Fitting a minibinder to a helical UPF0342 surface

How can a binder cover greasy side chains while satisfying the amides and charges scattered among them? That is the problem posed by the helical surface of the Carboxydocella UPF0342 protein SAMN02745885_00410. All structures and binding outcomes here are computed, with no measurements behind them.

Target sequence: MVNVYDKAYELARALKASPEFLSYTKIKEKLEKDKETWQRIVDFRQKQLEIQARQLQGQKIEEELSQLQNLFNLLAANRDIAEFFQAEYAFSRLMFDIQKIIGEAVGLDMDWEKQMKTGS

Starting 89-residue minibinder: SEEEEEAEKRRRLLIFLALFIFRALKLIRRVARRLIEEADDEEAKAIIAAAAMILMRRPMKIFDAIPEAVDEAEEEEEEEEEEERRRRR

Predicted complex (target, then binder):
Amino acid sequence: MVNVYDKAYELARALKASPEFLSYTKIKEKLEKDKETWQRIVDFRQKQLEIQARQLQGQKIEEELSQLQNLFNLLAANRDIAEFFQAEYAFSRLMFDIQKIIGEAVGLDMDWEKQMKTGS
Amino acid sequence: SEEEEEAEKRRRLLIFLALFIFRALKLIRRVARRLIEEADDEEAKAIIAAAAMILMRRPMKIFDAIPEAVDEAEEEEEEEEEEERRRRR
């Protein structure tokens, strides 16, 4: 009998050994040692969260999003920060793909349009 | 070159959008989890879960499409650079 939790731990171990995770943690640790630079990234993330919370509340965010994009570009002019953002994207993509694989395998892709066509 | 700078700017824009969308998905999940924990009955919990899934549908489709858009943009820039080099000869 297959133990689902054993497989989940095996997946977690594989994720920690993945190139995406290793690259992400390596550049993150480098940037954390430079507290001024790291604080700029933290401040960027805090501003991003505030904008997204306003969007969930139904507020228009077009001007704030444009300002955030400009700040992202200024930060990414630093080679290490650009590497950090690239590594974060790659790892986030991996996590998204894994969740998609699991969801499709067990039929958790709640597509209401597809269900309405069949009447069930 | 200017073409290389534009390709890098486009790639940077797509990474920004991808990260913004990915964090939006995480925020929706976190808010939904909090509301479900606070809900008084199972019907309210089901309504909150369904609403969260609907809100996540479009951002998830957009995020899934981003790597393809990056690849297509890079291919177009490489083709334009090759044609310009041929004209300069």
């Amino acid at each position: 009998m297959v133990n689902v939790y054993d497989k989940a731990y095996e997946l977690a171990r594989a994720l920690k050994a993945s190139p995406e995770f290793l690259s992400y943690t390596k550049i993150k640790e480098k940037l954390e040692k430079d507290k001024e630079t790291w604080q700029r990234i933290v401040d960027f993330r805090q501003k991003q969260l505030e904008i997204q919370a306003r969007q969930l509340q139904g507020q228009k965010i077009e001007e704030e999003l444009s300002q955030l994009q400009n700040l992202f570009n200024l930060l990414a002019a630093n080679r290490d920060i650009a590497e950090f953002f690239q590594a974060e994207y790659a790892f986030s993509r991996l996590m998204f793909d894994i969740q998609k694989i699991i969801g499709e395998a067990v039929g958790l892709d709640m597509d209401w349009e597809k269900q309405m066509k069949t009447g069930s | 070159s200017e073409e290389e700078e534009e390709a890098e700017k486009r790639r940077r824009l797509l990474i920004f959008l991808a990260l913004f969308i990915f964090r939006a998905l995480k925020l929706i999940r976190r808010v939904a989890r909090r509301l479900i924990e606070e809900a008084d009955d199972e019907e309210a919990k089901a309504i909150i879960a369904a609403a969260a899934m609907i809100l996540m549908r479009r951002p998830m489709k957009i995020f899934d499409a981003i790597p393809e858009a990056v690849d297509e943009a890079e291919e177009e820039e490489e083709e334009e650079e090759e044609e310009e080099r041929r004209r300069r000869r």

Each variant makes replacements in the reference, the best binder so far.

Binder Val70, in helix 2, has no stable target contact. Is p.Val70Ile affinity-enhancing, affinity-reducing or affinity-neutral? It is predicted to be neutral, so the reference stands. Isoleucine reaches target Tyr89, while elsewhere binder Leu27 gains target Ala53 and binder Ile28 loses target Leu56, perhaps an even trade.

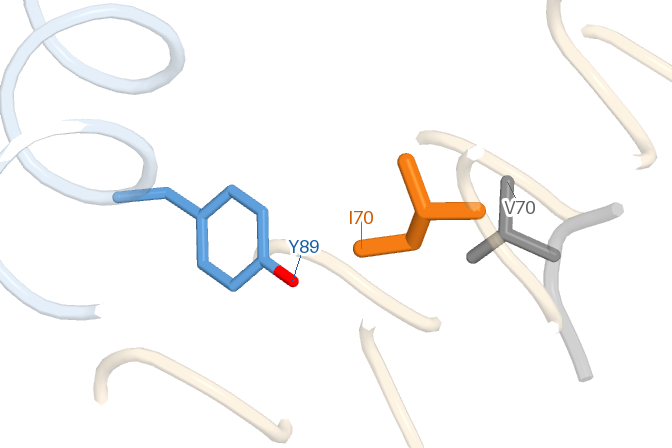
The p.Val70Ile replacement beside target Tyr89, with the old side chain gray, the new orange and target residues blue. In every panel, a dashed line is a polar contact in that particular model; some don't hold up in repeat predictions, and the text doesn't count them.

In helix 1, binder Leu13 touches target Gln69, Phe20 lies against target Gln48, Ile51, Gln52, Leu65 and Leu68, and Ile28 meets target Leu56. Would p.Leu13Val + p.Phe20Leu + p.Ile28Val be worth keeping? No, predicted binding declines sharply, and no reliable bound arrangement emerges. All three side chains shrink, probably leaving gaps, but none can be blamed individually.

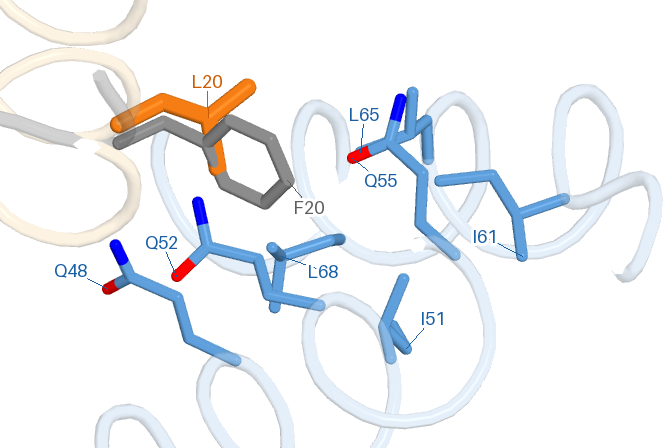
The p.Phe20Leu replacement among target Gln48, Ile51, Gln52, Leu65 and Leu68.

Binder Phe16, in helix 1, nestles among target Phe44, Leu65, Leu68, Gln69 and Phe72. Which binds more tightly, p.Phe16Asn or the reference? The reference, by a wide predicted margin. The variant cannot be placed with confidence, probably because a small polar amide cannot fill this largely hydrophobic pocket.

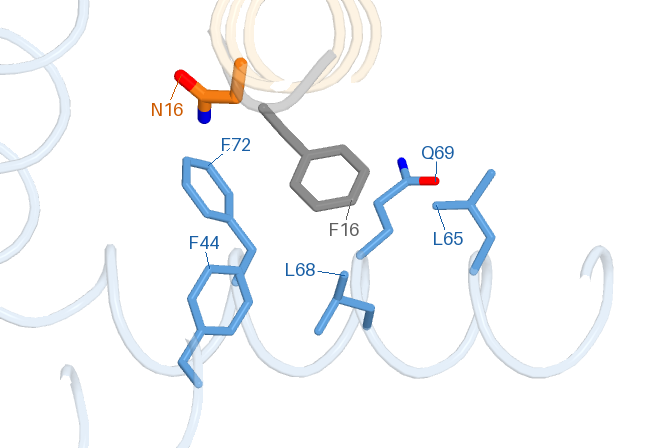
The p.Phe16Asn replacement overlaid on the earlier pose, near target Phe44, Leu68 and Phe72.

In helix 1, binder Ala18 rests on target Tyr89, and binder Arg29 grazes target Gln99. Could p.Ala18Thr + p.Arg29Gln give a tighter hold? No, the modelled hold is looser. Both contacts persist, while binder Ile15 gains target Tyr89 and binder Arg57 loses target Trp112. Threonine's weaker helix preference may matter, but the contacts leave the cause unclear.

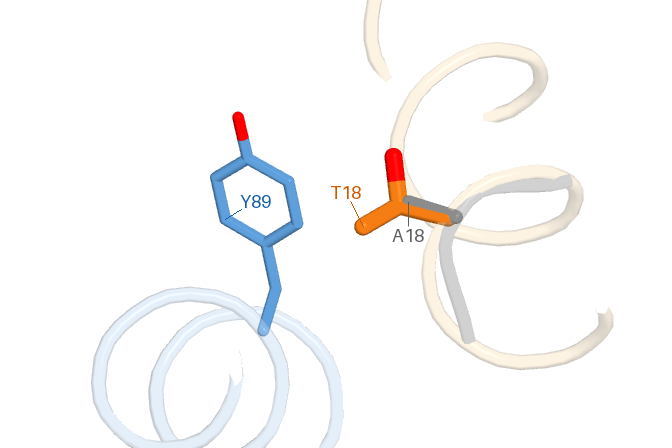
The p.Ala18Thr replacement beside target Tyr89.

Binder Phe16 and Phe20 share target Leu65 and Leu68, while Val31, further along binder helix 1, skims target Leu56. Is the binder improved by p.Phe16Arg + p.Phe20Arg + p.Val31Ile? It appears not; predicted binding worsens greatly, leaving no trustworthy pose. The cost of burying charges among leucines is a plausible cause.

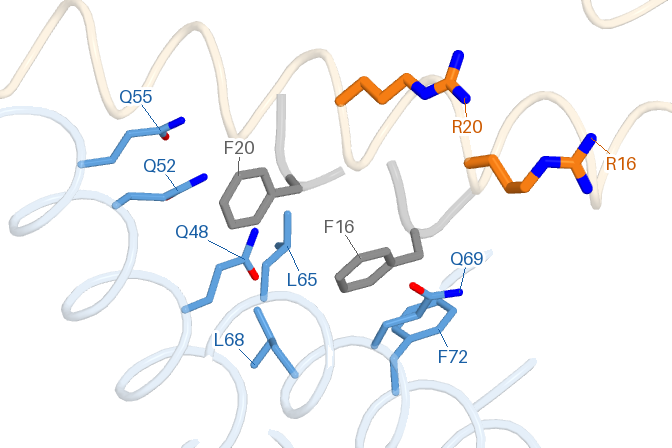
The p.Phe16Arg + p.Phe20Arg replacements overlaid on the earlier pose, near target Gln52, Leu65, Leu68 and Phe72.

Binder Leu27, within helix 1, leans on target Gln52 and Leu56. Does p.Leu27Pro enhance affinity, reduce it or leave it alone? It greatly reduces predicted affinity, and the complex becomes uncertain. Proline lacks the backbone NH needed for helical hydrogen bonding and probably distorts this helix.

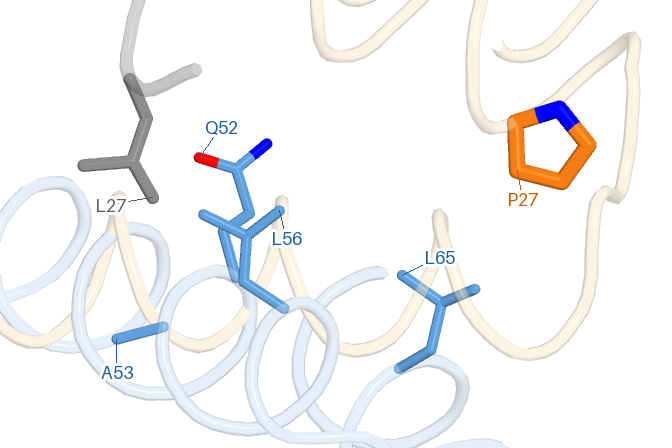
The p.Leu27Pro replacement overlaid on the earlier pose, near target Gln52 and Leu56.

Binder Ala24, in helix 1, only brushes target Gln52. Would p.Ala24Tyr be worth adopting? Yes, predicted binding improves, and this becomes the reference. Tyrosine spreads across target Gln52, Gln55 and Leu56, apparently filling space that alanine leaves empty. Binder Ile15 and Val70 also gain target Tyr89, and binder Val31 takes over from Ile28 against target Leu56.

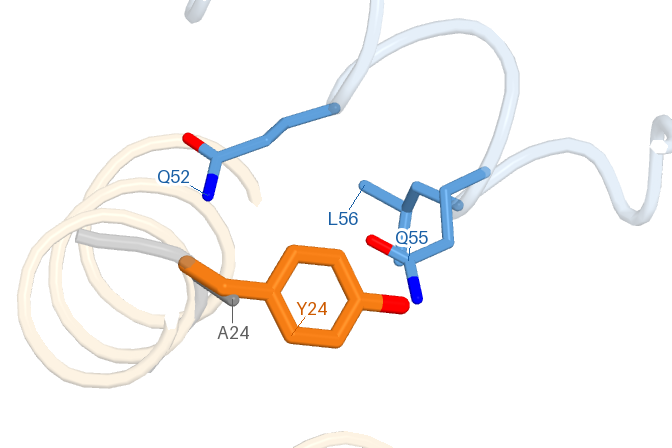
The p.Ala24Tyr replacement beside target Gln52, Gln55 and Leu56.

Binder Phe20 sits between target glutamines 48 and 52 and the hydrophobic Ile51, Leu65 and Leu68. Which binds more tightly, p.Phe20Tyr or the reference? The reference is predicted to, by far. The variant finds no convincing pose. Its added hydroxyl may be hard to accommodate in this particular sequence, though there are no contacts to confirm that.

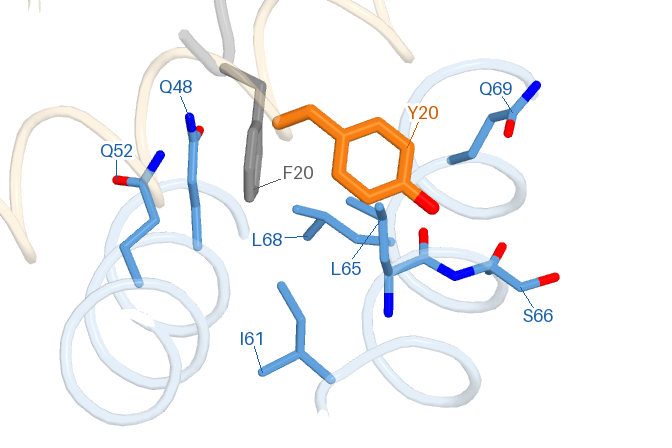
The p.Phe20Tyr replacement overlaid on the earlier pose, near target Gln48, Gln52 and Leu65.

Binder Leu55, in helix 2, touches target Leu56. Could p.Leu55Trp tighten the hold? No, the computed hold is much looser. Tryptophan keeps no lasting target contact, suggesting that its bulky rings do not fit where leucine does.

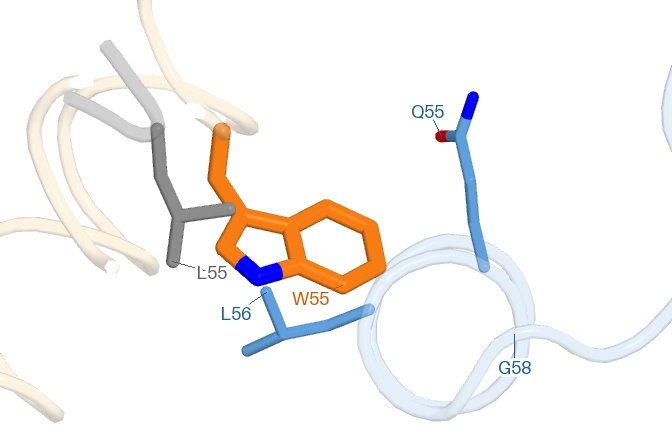
The p.Leu55Trp replacement near target Gln55, Leu56 and Gly58.

In helix 1, binder Arg12 lies along target Phe72, Asn73 and Ala76, and binder Phe16 fills its pocket. Binder Arg23 forms a salt bridge with target Glu88, close to the target's like-charged Arg45. Is the binder improved by p.Arg12Ile + p.Phe16Leu + p.Arg23Gln? It appears not; predicted binding is far worse, with no dependable pose. Losing the aromatic ring, the salt bridge or both could be responsible.

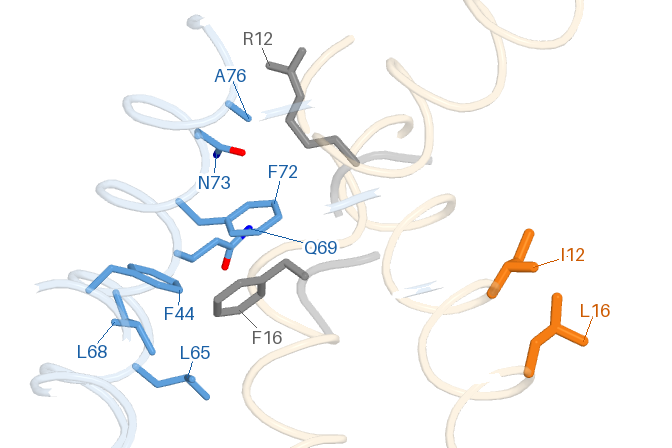
The p.Arg12Ile + p.Phe16Leu replacements overlaid on the earlier pose, near target Phe44, Phe72 and Ala76.

Binder Val70 now touches target Tyr89. In this setting, does p.Val70Ile raise, lower or preserve affinity? Predicted affinity stays about the same, so valine remains. Isoleucine only grazes that ring. Binder Met60 and Lys61 gain contacts with target Met110 and Glu113, perhaps offsetting packing lost by binder Ile15 and Asp64.

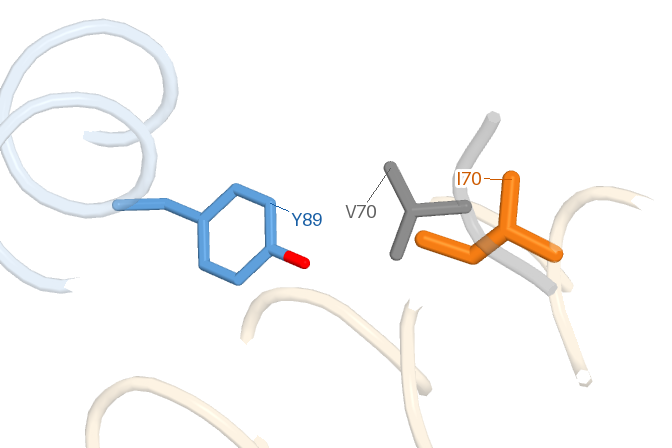
The p.Val70Ile replacement near target Tyr89.

Binder Leu13 touches target Gln69. In helix 2, binder Asp64 meets target Phe96 and forms salt bridges with Arg93 and Lys100, but lies near the target's Asp97. Would p.Leu13Asp + p.Asp64Glu be worth keeping? Yes, predicted binding improves, and both enter the reference. Binder Asp13 hydrogen-bonds to target Gln69 and Asn73, while binder Glu64 retains target Phe96 and Lys100 but leaves Arg93 and Asp97. Better polar pairing and reduced repulsion could each contribute.

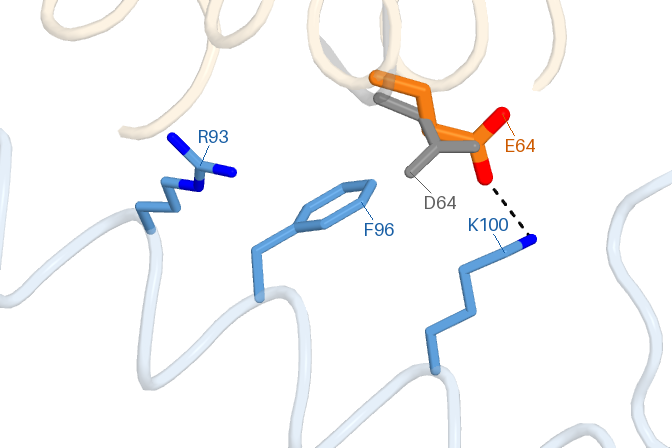
The p.Asp64Glu replacement beside target Arg93, Phe96 and Lys100.

Binder Asp13 hydrogen-bonds to target Gln69 and Asn73. Which binds more tightly, p.Asp13Ser or the reference? Neither; the predictions look equivalent, and aspartate stays. Serine keeps the bond to target Gln69, and a new salt bridge between binder Arg57 and target Asp111 may compensate for the lost one.

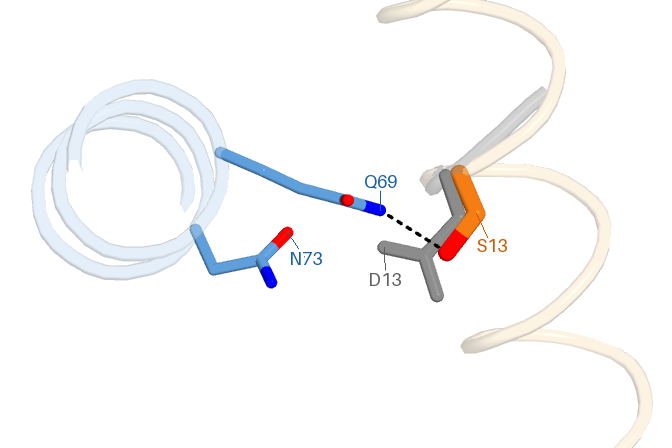
The p.Asp13Ser replacement beside target Gln69 and Asn73.

Binder Ile15, in helix 1, touches target Tyr89, while binder Glu64 meets target Phe96 and pairs with Lys100. Could p.Ile15Phe + p.Glu64Arg give a tighter hold? No, a far looser one is predicted. Phenylalanine reaches target Phe72, Phe85, Gln86 and Tyr89, but binder Val70 loses that tyrosine, and arginine puts positive charge beside target Lys100. Repulsion may outweigh the added packing, although crowding by the ring is also possible.

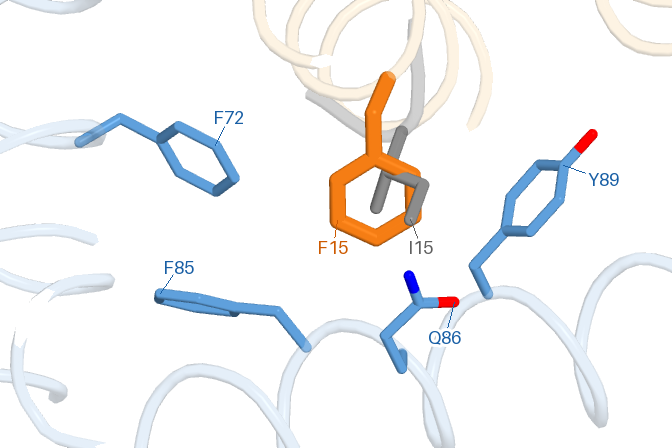
The p.Ile15Phe replacement among target Phe72, Phe85, Gln86 and Tyr89.

Binder Pro67, in helix 2, rests against target Arg93. Is the binder improved by p.Pro67Asp? It appears not; predicted binding barely changes, and proline stays. Aspartate adds a salt bridge to target Arg93 and a hydrogen bond to target Tyr89, and binder Arg29 bonds to target Gln99. These gains may merely repay the cost of shedding water.

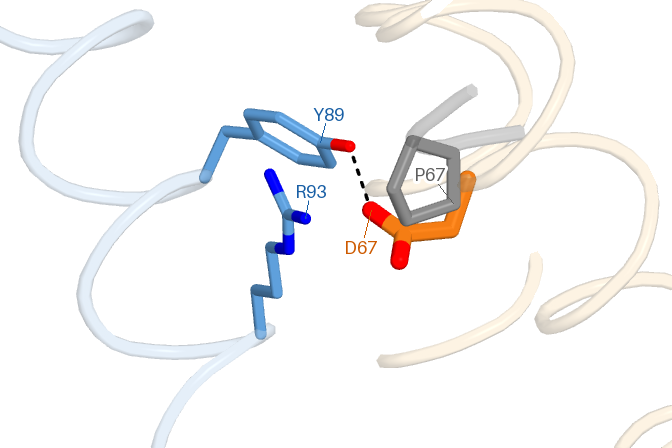
The p.Pro67Asp replacement beside target Tyr89 and Arg93.

Binder Glu4, early in helix 1, has no persistent target contact. Is p.Glu4Leu affinity-enhancing, affinity-reducing or affinity-neutral? It is predicted to be enhancing and joins the reference. Leucine makes no steady contact either, so the interface does not explain the gain.

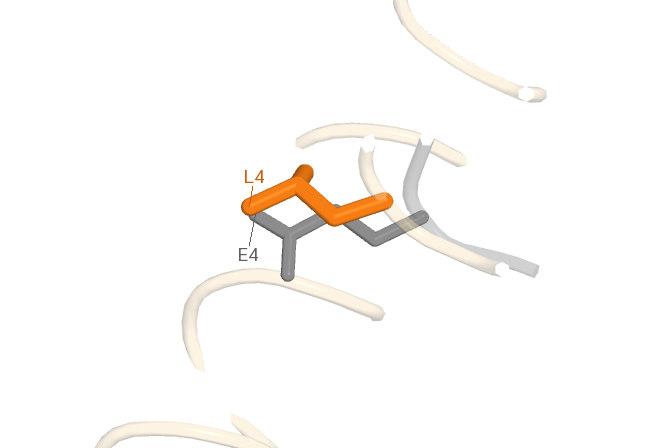
The p.Glu4Leu replacement, with no target residue close enough to draw.

Binder Arg12 now hydrogen-bonds to target Asn73, binder Phe20 occupies its site around target Ile51 and Leu65, and binder Pro67 touches target Arg93. Would p.Arg12Met + p.Phe20Tyr + p.Pro67Asn be worth adopting? Yes, predicted binding improves, making this the reference. Methionine lies against target Phe72, Ala82 and Gln86. Tyrosine keeps most of the old ring's contacts and hydrogen-bonds to target Gln55. Asparagine bonds to target Tyr89 and makes a backbone hydrogen bond with target Arg93, while binder Asp13 loses its bond to target Gln69. Since p.Phe20Tyr alone fares badly in an earlier reference, its effect seems to depend on the surrounding sequence, and no single replacement earns the credit.

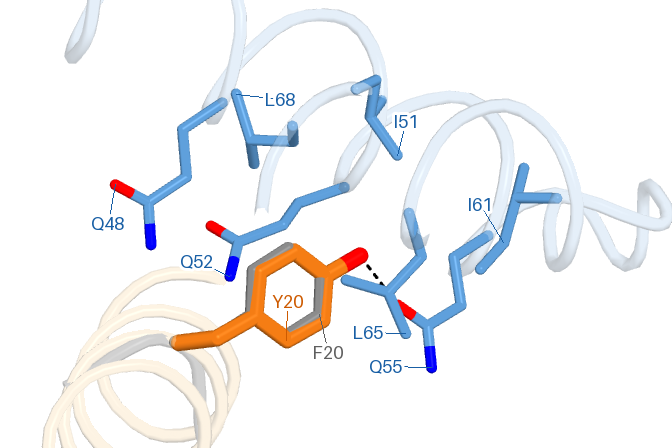
The p.Phe20Tyr replacement among target Ile51, Gln52, Gln55 and Leu65.

Binder Phe22, in helix 1, covers target Ser92 and Phe96. In binder helix 2, Ile62 has no regular target contact and Val70 meets target Tyr89. Which binds more tightly, p.Phe22Tyr + p.Ile62Lys + p.Val70Ile or the reference? Neither is predicted to, so the reference stands. All three positions behave as before, and packing gained and lost elsewhere seems to balance.

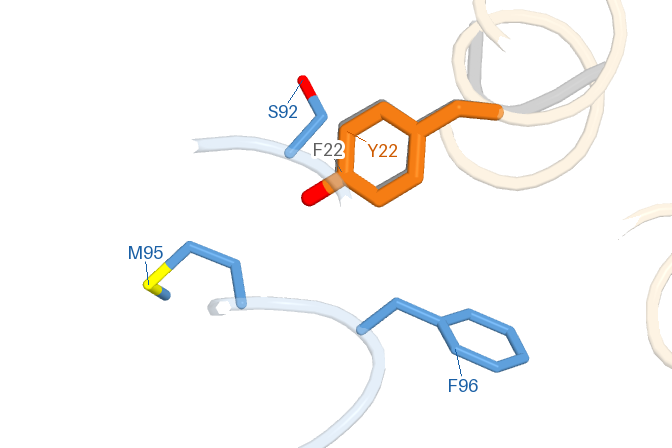
The p.Phe22Tyr replacement beside target Ser92, Met95 and Phe96.

The best design overall carries p.Glu4Leu + p.Arg12Met + p.Leu13Asp + p.Phe20Tyr + p.Ala24Tyr + p.Asp64Glu + p.Pro67Asn and is predicted to bind far better than the starting design.

Final sequence: SEELEEAEKRRMDLIFLALYIFRYLKLIRRVARRLIEEADDEEAKAIIAAAAMILMRRPMKIFEAINEAVDEAEEEEEEEEEEERRRRR

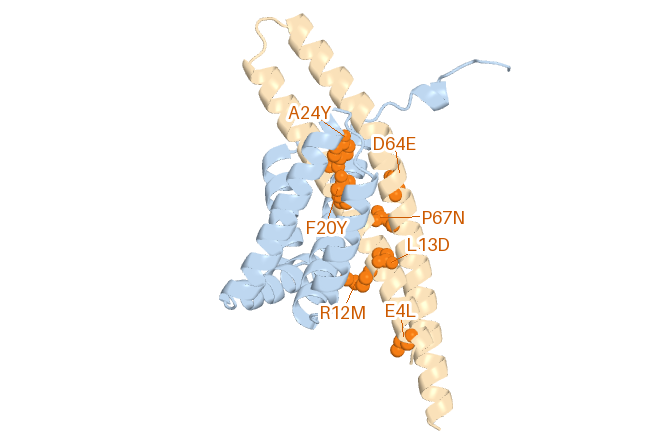
The final complex, with the target pale blue, the binder pale orange and side chains that differ from the start as orange spheres.

The predictions favor an unbroken binder helix 1 bearing large aromatic side chains: Phe16 in the pocket around target Phe44 and Phe72, a ring at position 20 (phenylalanine, or tyrosine in a suitable sequence), and Tyr24 across target Gln52, Gln55 and Leu56. Binder Met12, Leu19, Phe22 and Leu27 extend this hydrophobic face, and binder Arg23 pairs with target Glu88. A small hydrogen-bonding residue appears to suit binder position 13. From binder helix 2, Met60 and Phe63 cover target Phe96, an acid at position 64 meets target Lys100, and position 67 accepts polar partners for target Tyr89 and Arg93.

The predictions disfavor proline at binder position 27, tryptophan at 55, and variants that shrink or charge the rings at 16 and 20. Threonine at 18, phenylalanine at 15 and arginine at 64 also warrant caution, though each appears only in combination. Extra contacts alone do not ensure better predicted binding.